The target is the LexA repressor DNA-binding domain-containing protein from Peptoclostridium.

Target sequence: MYGRSCEEYCSETLRSDMIVFIRECQSMGYCPSRKEIGAKVGRAPSVVNKHLHRMANDGVLELKGVRRIEFL

Starting minibinder: MRLFDAEVGPDGELRAVPIDPDDPDYGRVIELPVRLPAPLPPNGNYYLMAAIDEDGNPLVAIGNVDDDDEPEFRPAA

Predicted complex (target, then binder):
Amino acid sequence: MYGRSCEEYCSETLRSDMIVFIRECQSMGYCPSRKEIGAKVGRAPSVVNKHLHRMANDGVLELKGVRRIEFL
Amino acid sequence: MRLFDAEVGPDGELRAVPIDPDDPDYGRVIELPVRLPAPLPPNGNYYLMAAIDEDGNPLVAIGNVDDDDEPEFRPAA
């Protein structure tokens, strides 16, 4: 049983968890929605969307088309 | 309320994609007949969200990618 809370996550840990999940989904040929990513990492879809844009601004990934996420 | 990731298209239109897979337009790009409530920051550290409230009114929020708080939705023109 894990004894941590969401407030103790740093943004790098949250980012890493999102990347791992998205890559796992893509390896199965599936692009997850913001809602699905949020369910995995324990965040609202709007928060997930903010962090995706933050990662894109930082050059970690590109948001292409409707739902496509491409890691750089 | 319906939530969207948004961007400004090449002709100034607001392009929106639903973020909820249960949305009837999920997987599609829709155009909202709205204008931004303010000019966009020139440095590119922003993102746009749009919403349609329960009354069908379009709303827009301009977020800062470095801000921990979510932006407020404001009425669109």

Nothing here is measured in a laboratory: the structures are predicted, and each effect is computed from the modelled interface.

The first mutant changes the binder's tyrosine 47 to valine and valine 65 to tryptophan. Tyr47, on the fourth strand, rests against the target's Lys50 and His53, while Val65, in a loop, meets target His53, Arg54 and Asn57. The pair is predicted to weaken binding. No reliable complex emerges, perhaps because tryptophan is too bulky for position 65, though either replacement could be responsible.

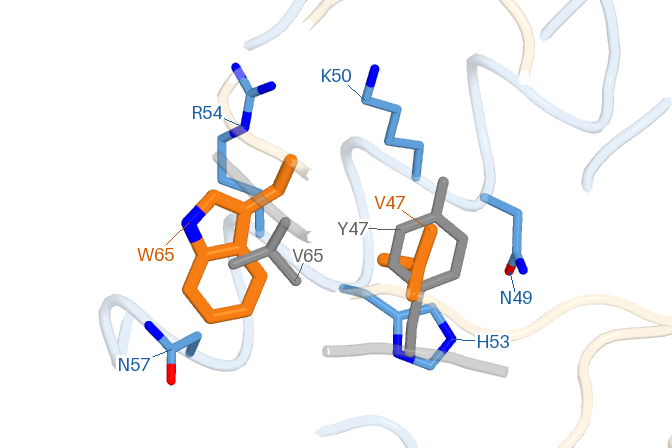
Tyrosine 47 to valine and valine 65 to tryptophan, old side chains gray and new ones orange, with target residues including Lys50, His53 and Arg54 in blue. Throughout, dashed lines are the polar contacts of just the one model drawn; only those that persist from model to model count as bonds in the text.

Next come valine 17 to threonine and arginine 35 to glutamate. Val17, on the second strand, lies against target Val66, and the loop residue Arg35 has no lasting partner on the target. The replacements are predicted to be harmless, but bring no gain and are not kept. The more polar Thr17 only grazes target Val66, suggesting that this hydrophobic contact can loosen at little cost.

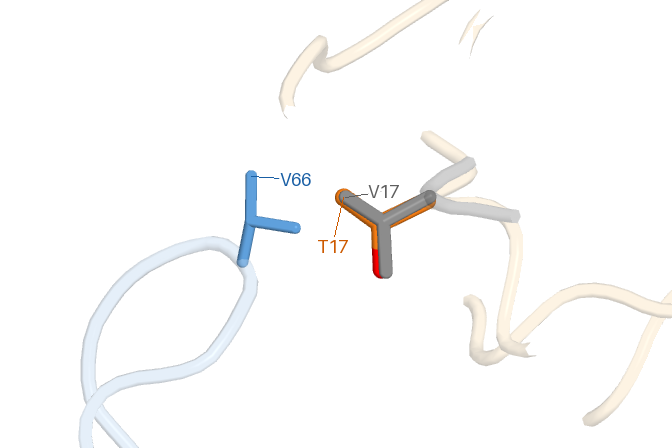
Valine 17 to threonine, beside target Val66.

In the binder's loops, another mutant converts tyrosine 26 to lysine and aspartate 68 to tyrosine. Tyr26 touches target Ser33 and hydrogen-bonds to target Arg67, while Asp68 forms a salt bridge with target Arg54. This design is predicted to bind worse. Its placement is uncertain, but both replacements make the binder less negative, which may suit this basic surface poorly.

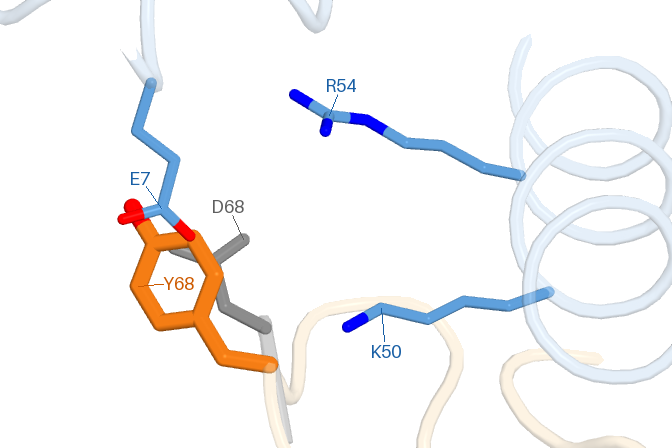
Aspartate 68 to tyrosine, with target Glu7, Lys50 and Arg54.

Glycine 27 to valine is paired with aspartate 67 to glutamine, again in loops. Gly27 brushes target Val66, and Asp67 makes backbone hydrogen bonds to target Lys50 and Arg54. The combination is predicted to be harmful. There is no dependable structure to explain why, although the loop may need glycine's conformational freedom.

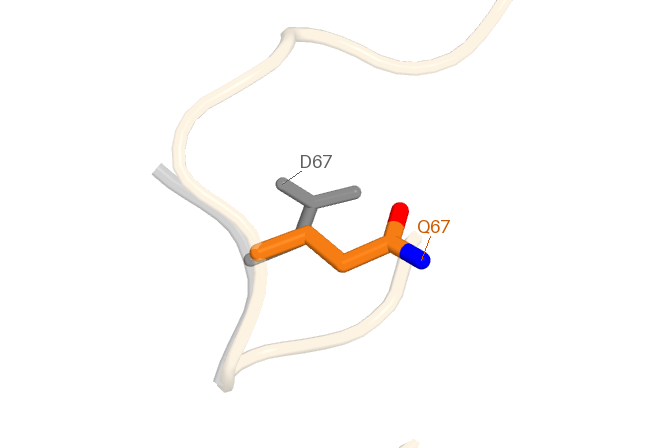
Aspartate 67 to glutamine, with the mutant superimposed on the earlier design's pose and no target residue near enough to draw.

The following mutant changes aspartate 66 to leucine and aspartate 67 to asparagine. Asp66 just reaches target Arg54, beside the backbone bonds of Asp67. Binding is predicted to stay about the same, so the starting design remains the baseline. Asn67 keeps the bond to target Arg54 but not to Lys50, Leu66 makes only glancing contact, and the binder's Val65 no longer leans on that arginine. Neither carboxylate appears essential.

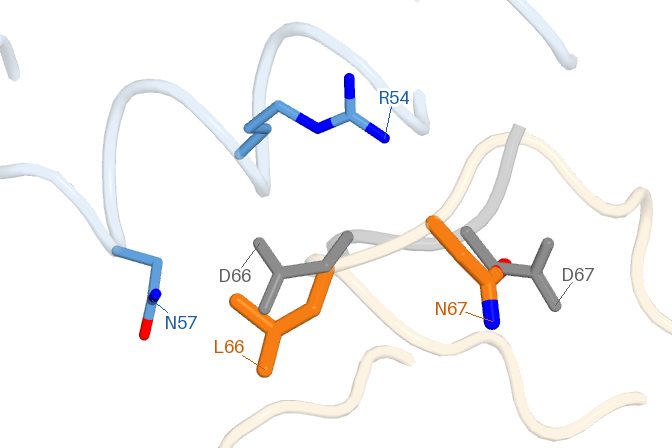
Aspartate 66 to leucine and aspartate 67 to asparagine, near target Arg54 and Asn57.

Glycine 27 to phenylalanine now accompanies methionine 49 to leucine. Gly27 lies at the edge of target Val66, and Met49, on the fourth strand, covers target Ser46. The prediction is for weaker binding, with no well-defined complex. Loss of glycine is again a possible cause, as is a poorer fit of branched leucine in place of flexible methionine.

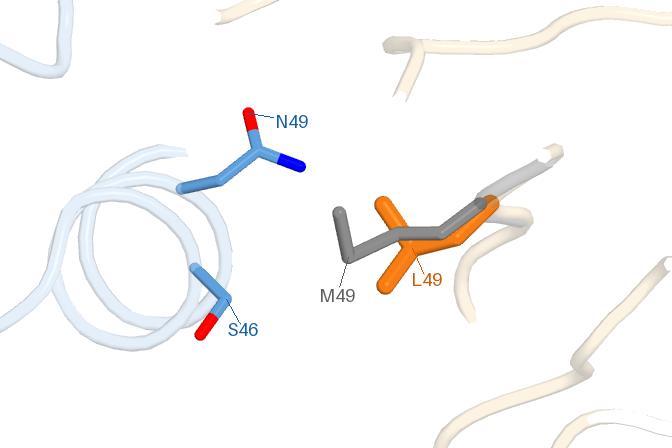
Methionine 49 to leucine, superimposed on the earlier design's pose, with target Ser46 and Asn49.

Another pair is aspartate 5 to glutamate and isoleucine 19 to threonine. From the first strand, Asp5 forms a salt bridge with target Arg34 and hydrogen bonds to target Asn49 and His53. Ile19, in a loop, sits against target Arg34 and Pro45. The mutant is predicted to bind worse, and cannot be placed reliably. A longer acid may overshoot its partners, and threonine offers less nonpolar surface.

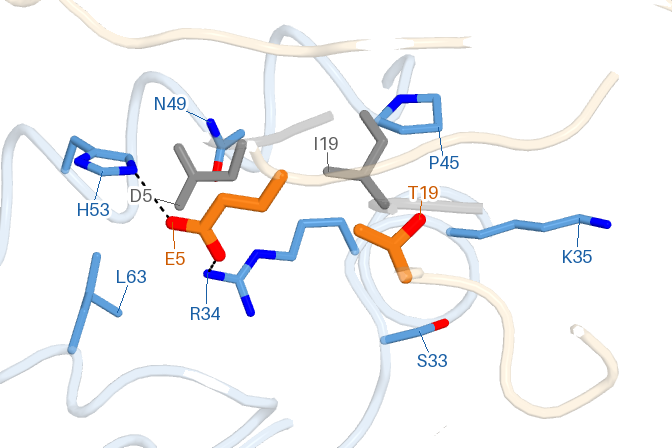
Aspartate 5 to glutamate and isoleucine 19 to threonine, among target residues including Arg34, Pro45, Asn49 and His53.

Proline 21 to glutamate comes with valine 65 to leucine. The loop residue Pro21 rests on target Ser33 and Lys35, and Val65 on the target helix bearing His53, Arg54 and Asn57. Together they are predicted to strengthen binding, and both enter the baseline. Leu65 keeps valine's partners, while Glu21 gains a hydrogen bond to target Ser33 despite approaching the like-charged target Glu36. That bond may outweigh the repulsion, but the two replacements' effects are not separated.

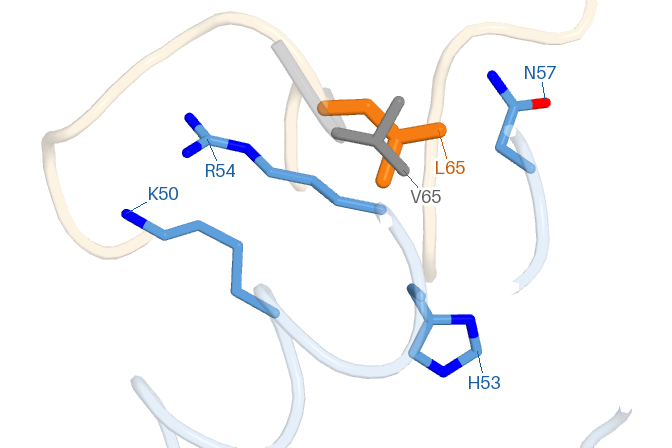
Valine 65 to leucine, with target Lys50, His53, Arg54 and Asn57.

On this baseline, a mutant changes leucine 65 to glutamate and aspartate 68 to tryptophan, altering the nonpolar contact with the helix and the salt bridge to target Arg54. The predicted effect is neutral, and neither is retained. The binder, however, docks differently: Glu65 pairs with target Arg34, and Trp68 lies among target residues including Leu52, Leu63 and Ile69. The result therefore says little about what the original arrangement tolerates.

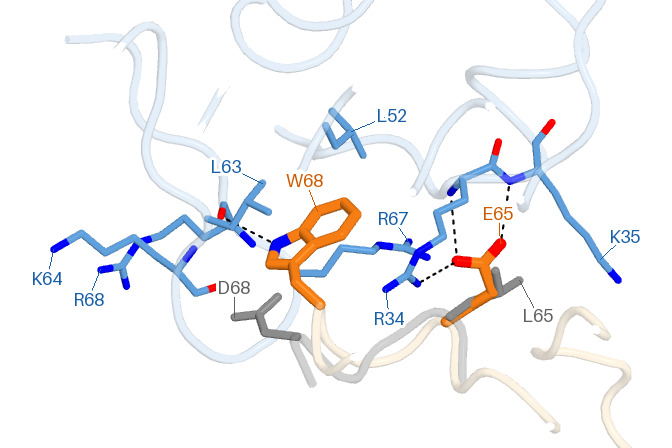
Leucine 65 to glutamate and aspartate 68 to tryptophan, with the old binder overlaid on the new pose, near target Arg34, Leu52, Leu63 and Arg67.

Aspartate 5 to serine is tested with proline 18 to leucine. Asp5 engages target Arg34, Asn49 and His53, whereas Pro18, on the second strand, skims target Val66. The change is predicted to be harmful, leaving the binder's position unresolved. Short, uncharged serine plausibly cannot sustain aspartate's polar network, though removing proline could also loosen the backbone.

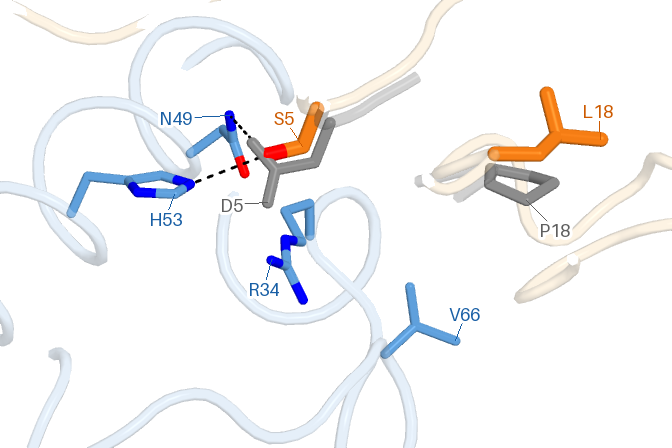
Aspartate 5 to serine and proline 18 to leucine, with target Arg34, Asn49, His53 and Val66.

The next replacements are valine 17 to methionine and glutamate 21 to lysine. Val17 contacts target Val66, and Glu21 bonds to target Ser33. Binding is predicted to weaken, and no trustworthy arrangement is found. Lysine might seem a natural partner for target Glu36, but target Lys35 is also nearby and could repel it. The longer methionine may contribute too.

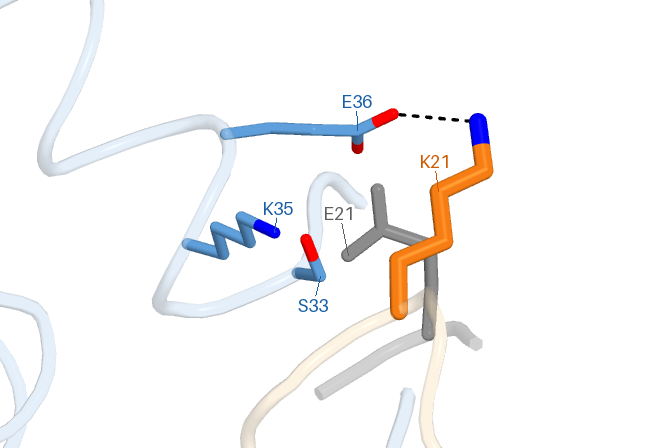
Glutamate 21 to lysine, near target Ser33, Lys35 and Glu36.

Isoleucine 19 to leucine is combined with aspartate 66 to leucine. Ile19 lies on target Arg34 and Pro45, while Asp66 scarcely meets target Arg54. This mutant is predicted to bind far better and becomes the baseline. Leu19 adds contact with target Asn49 and forms main-chain hydrogen bonds with the backbone of target Arg34 and Lys35, whereas Leu66 stays peripheral. Moving the branch point outward at position 19 may let the backbones approach each other, although no mutant tests this replacement alone.

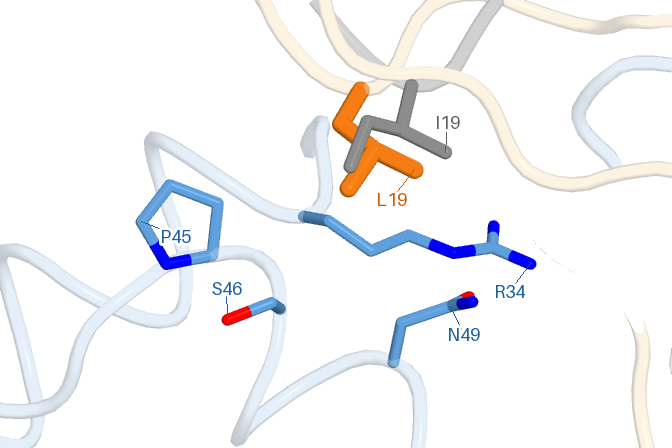
Isoleucine 19 to leucine, with target Arg34, Pro45, Ser46 and Asn49.

Aspartate 5 to glutamate returns, this time with glutamate 21 to serine. Asp5 still links target Arg34, Asn49 and His53, and Glu21 reaches target Ser33. The pair is predicted to weaken binding greatly. No convincing complex results, but lengthening one side chain and shortening the other could put both sets of hydrogen bonds out of register.

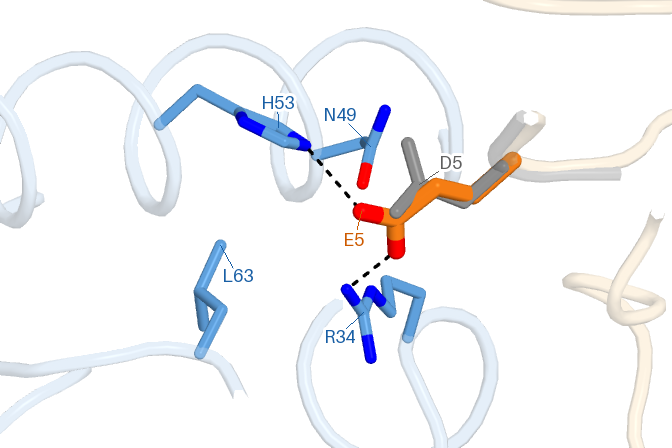
Aspartate 5 to glutamate, with target Arg34, Asn49, His53 and Leu63.

Valine 29 to tryptophan is joined by leucine 65 to glutamate. The loop residue Val29 touches target Val66, and Leu65 lies across target His53, Arg54 and Asn57. This design is predicted to bind far worse. Trp29 retains its partner, and Glu65 keeps the backbone bond to target Arg54 but no longer rests against that residue or target His53. Losing this packing is a likely cause, though the bulk of tryptophan may also matter.

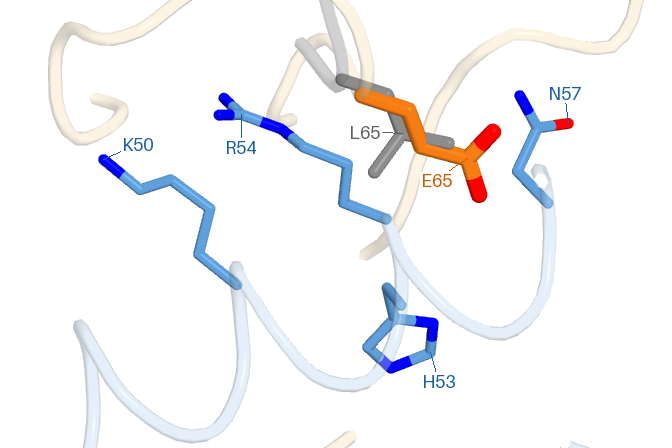
Leucine 65 to glutamate, with target Lys50, His53, Arg54 and Asn57.

Within one loop, a mutant changes leucine 19 to valine and glutamate 21 to alanine. Leu19 bonds to the target backbone at Arg34 and Lys35, and Glu21 to target Ser33. The pair is predicted to be very harmful, with no settled binding mode. Valine, like isoleucine, branches next to the backbone and may hinder close approach, while alanine's side chain cannot hydrogen-bond.

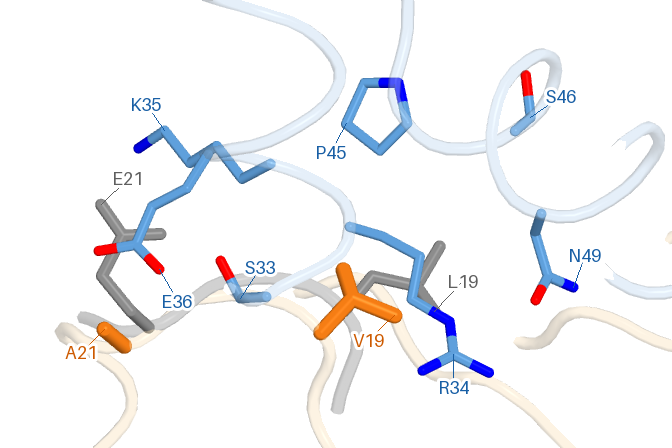
Leucine 19 to valine and glutamate 21 to alanine, among target residues including Ser33, Arg34, Lys35 and Pro45.

Leucine 19 to phenylalanine follows, together with tyrosine 47 to alanine. Leu19 sits against target Arg34, Pro45 and Asn49, and Tyr47 against target Lys50 and His53. The replacements are predicted to be harmless, and the baseline stands. Phe19 preserves the backbone bonds and also reaches target Ser46, while Ala47 touches only target His53. Elsewhere, the binder's Leu65 loses some packing, but its Gly44 and Asn64 gain backbone bonds to the target, so gains and losses may cancel.

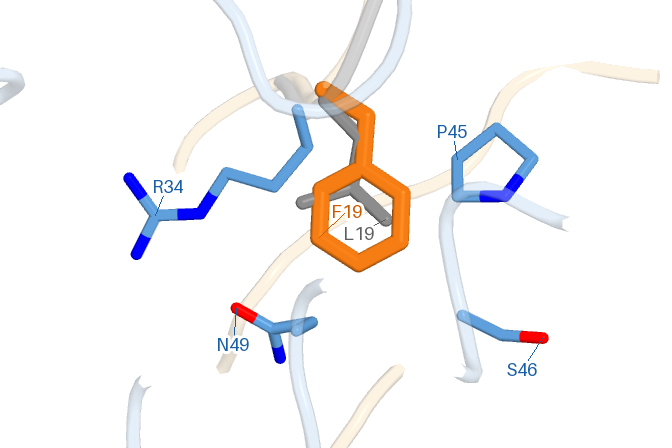
Leucine 19 to phenylalanine, with target Arg34, Pro45, Ser46 and Asn49.

Another mutant changes tyrosine 47 to tryptophan and leucine 65 to valine. Both old residues face the same target helix, Tyr47 at Lys50 and His53, and Leu65 at His53, Arg54 and Asn57. The combination is predicted to be helpful and is carried forward. Trp47 keeps tyrosine's partners, and Val65 still covers target His53 and Asn57. The binder's Met49 now extends to target Asn49 and Lys50, and its Asp69 gains a backbone bond to that lysine, although Asp5 loses its salt bridge. A larger ring paired with a smaller aliphatic group may seat the binder better along the helix.

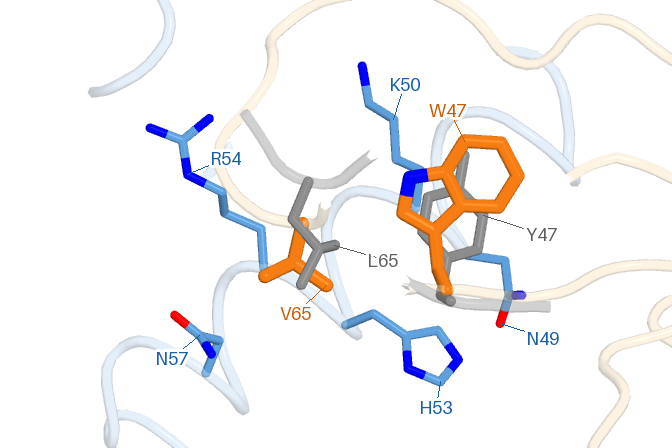
Tyrosine 47 to tryptophan and leucine 65 to valine, with target Asn49, Lys50, His53, Arg54 and Asn57.

Glutamate 70 to arginine is tried with phenylalanine 73 to leucine, both at loop positions. Glu70 only brushes target Lys50, while Phe73 rests on target Ser46. Binding is predicted to weaken sharply. Arg70 grazes target Val47, and Leu73 has no persistent partner. The binder's Met49 withdraws from target Asn49 and Lys50, even as its Asp5 and Asp22 regain salt bridges. Lost packing, a new positive charge near a basic surface, or both could account for the decline.

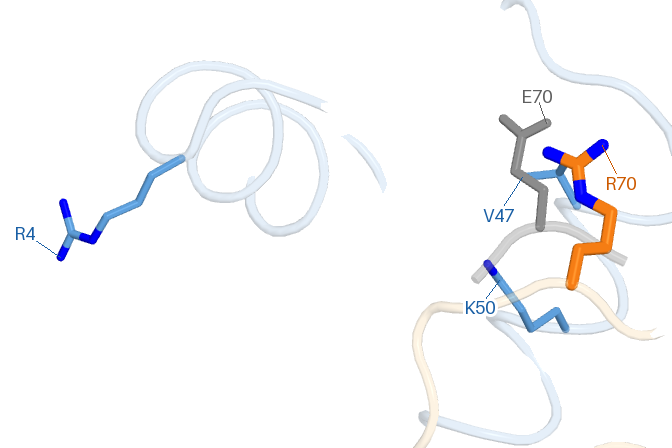
Glutamate 70 to arginine, with target Arg4, Val47 and Lys50.

The best design carries isoleucine 19 to leucine, proline 21 to glutamate, tyrosine 47 to tryptophan and aspartate 66 to leucine, with position 65 back at valine. It is predicted to bind far better than the starting design, and its interface is modelled with confidence.

Final minibinder: MRLFDAEVGPDGELRAVPLDEDDPDYGRVIELPVRLPAPLPPNGNYWLMAAIDEDGNPLVAIGNVLDDDEPEFRPAA

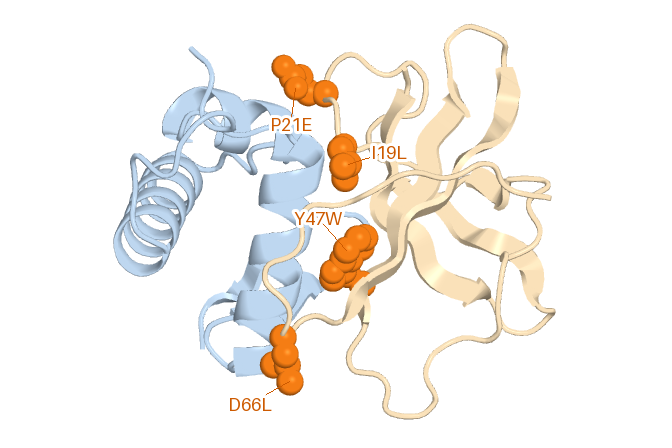
The whole final complex, target pale blue and binder pale orange, with side chains that differ from the start as orange spheres.

The predictions favor a binder that combines well-placed acids with nonpolar packing on this basic target. Aspartate is preferred at position 5, where it bonds to target Asn49 and His53, and glutamate at 21, where it reaches target Ser33. The binder's Asp20 and Asp68 pair with target Lys35 and Arg54, respectively. Position 19 suits a hydrophobic side chain that does not branch next to the backbone, such as leucine or phenylalanine, both of which allow main-chain bonds to target Arg34 and Lys35. Along the target helix from Ser46 to Asn57, the favored set is tryptophan at 47, methionine at 49, valine at 65 and phenylalanine at 73, while the binder's Tyr26 holds target Ser33 and Arg67.

The predictions disfavor changing Asp5, adding bulk at Gly27, putting valine or threonine at 19, and using short or basic residues at 21. In this binding mode, they also argue against tryptophan or glutamate at 65 and arginine at 70. Because every mutant carries two replacements, each of these preferences is an inference, firmest where several mutants agree.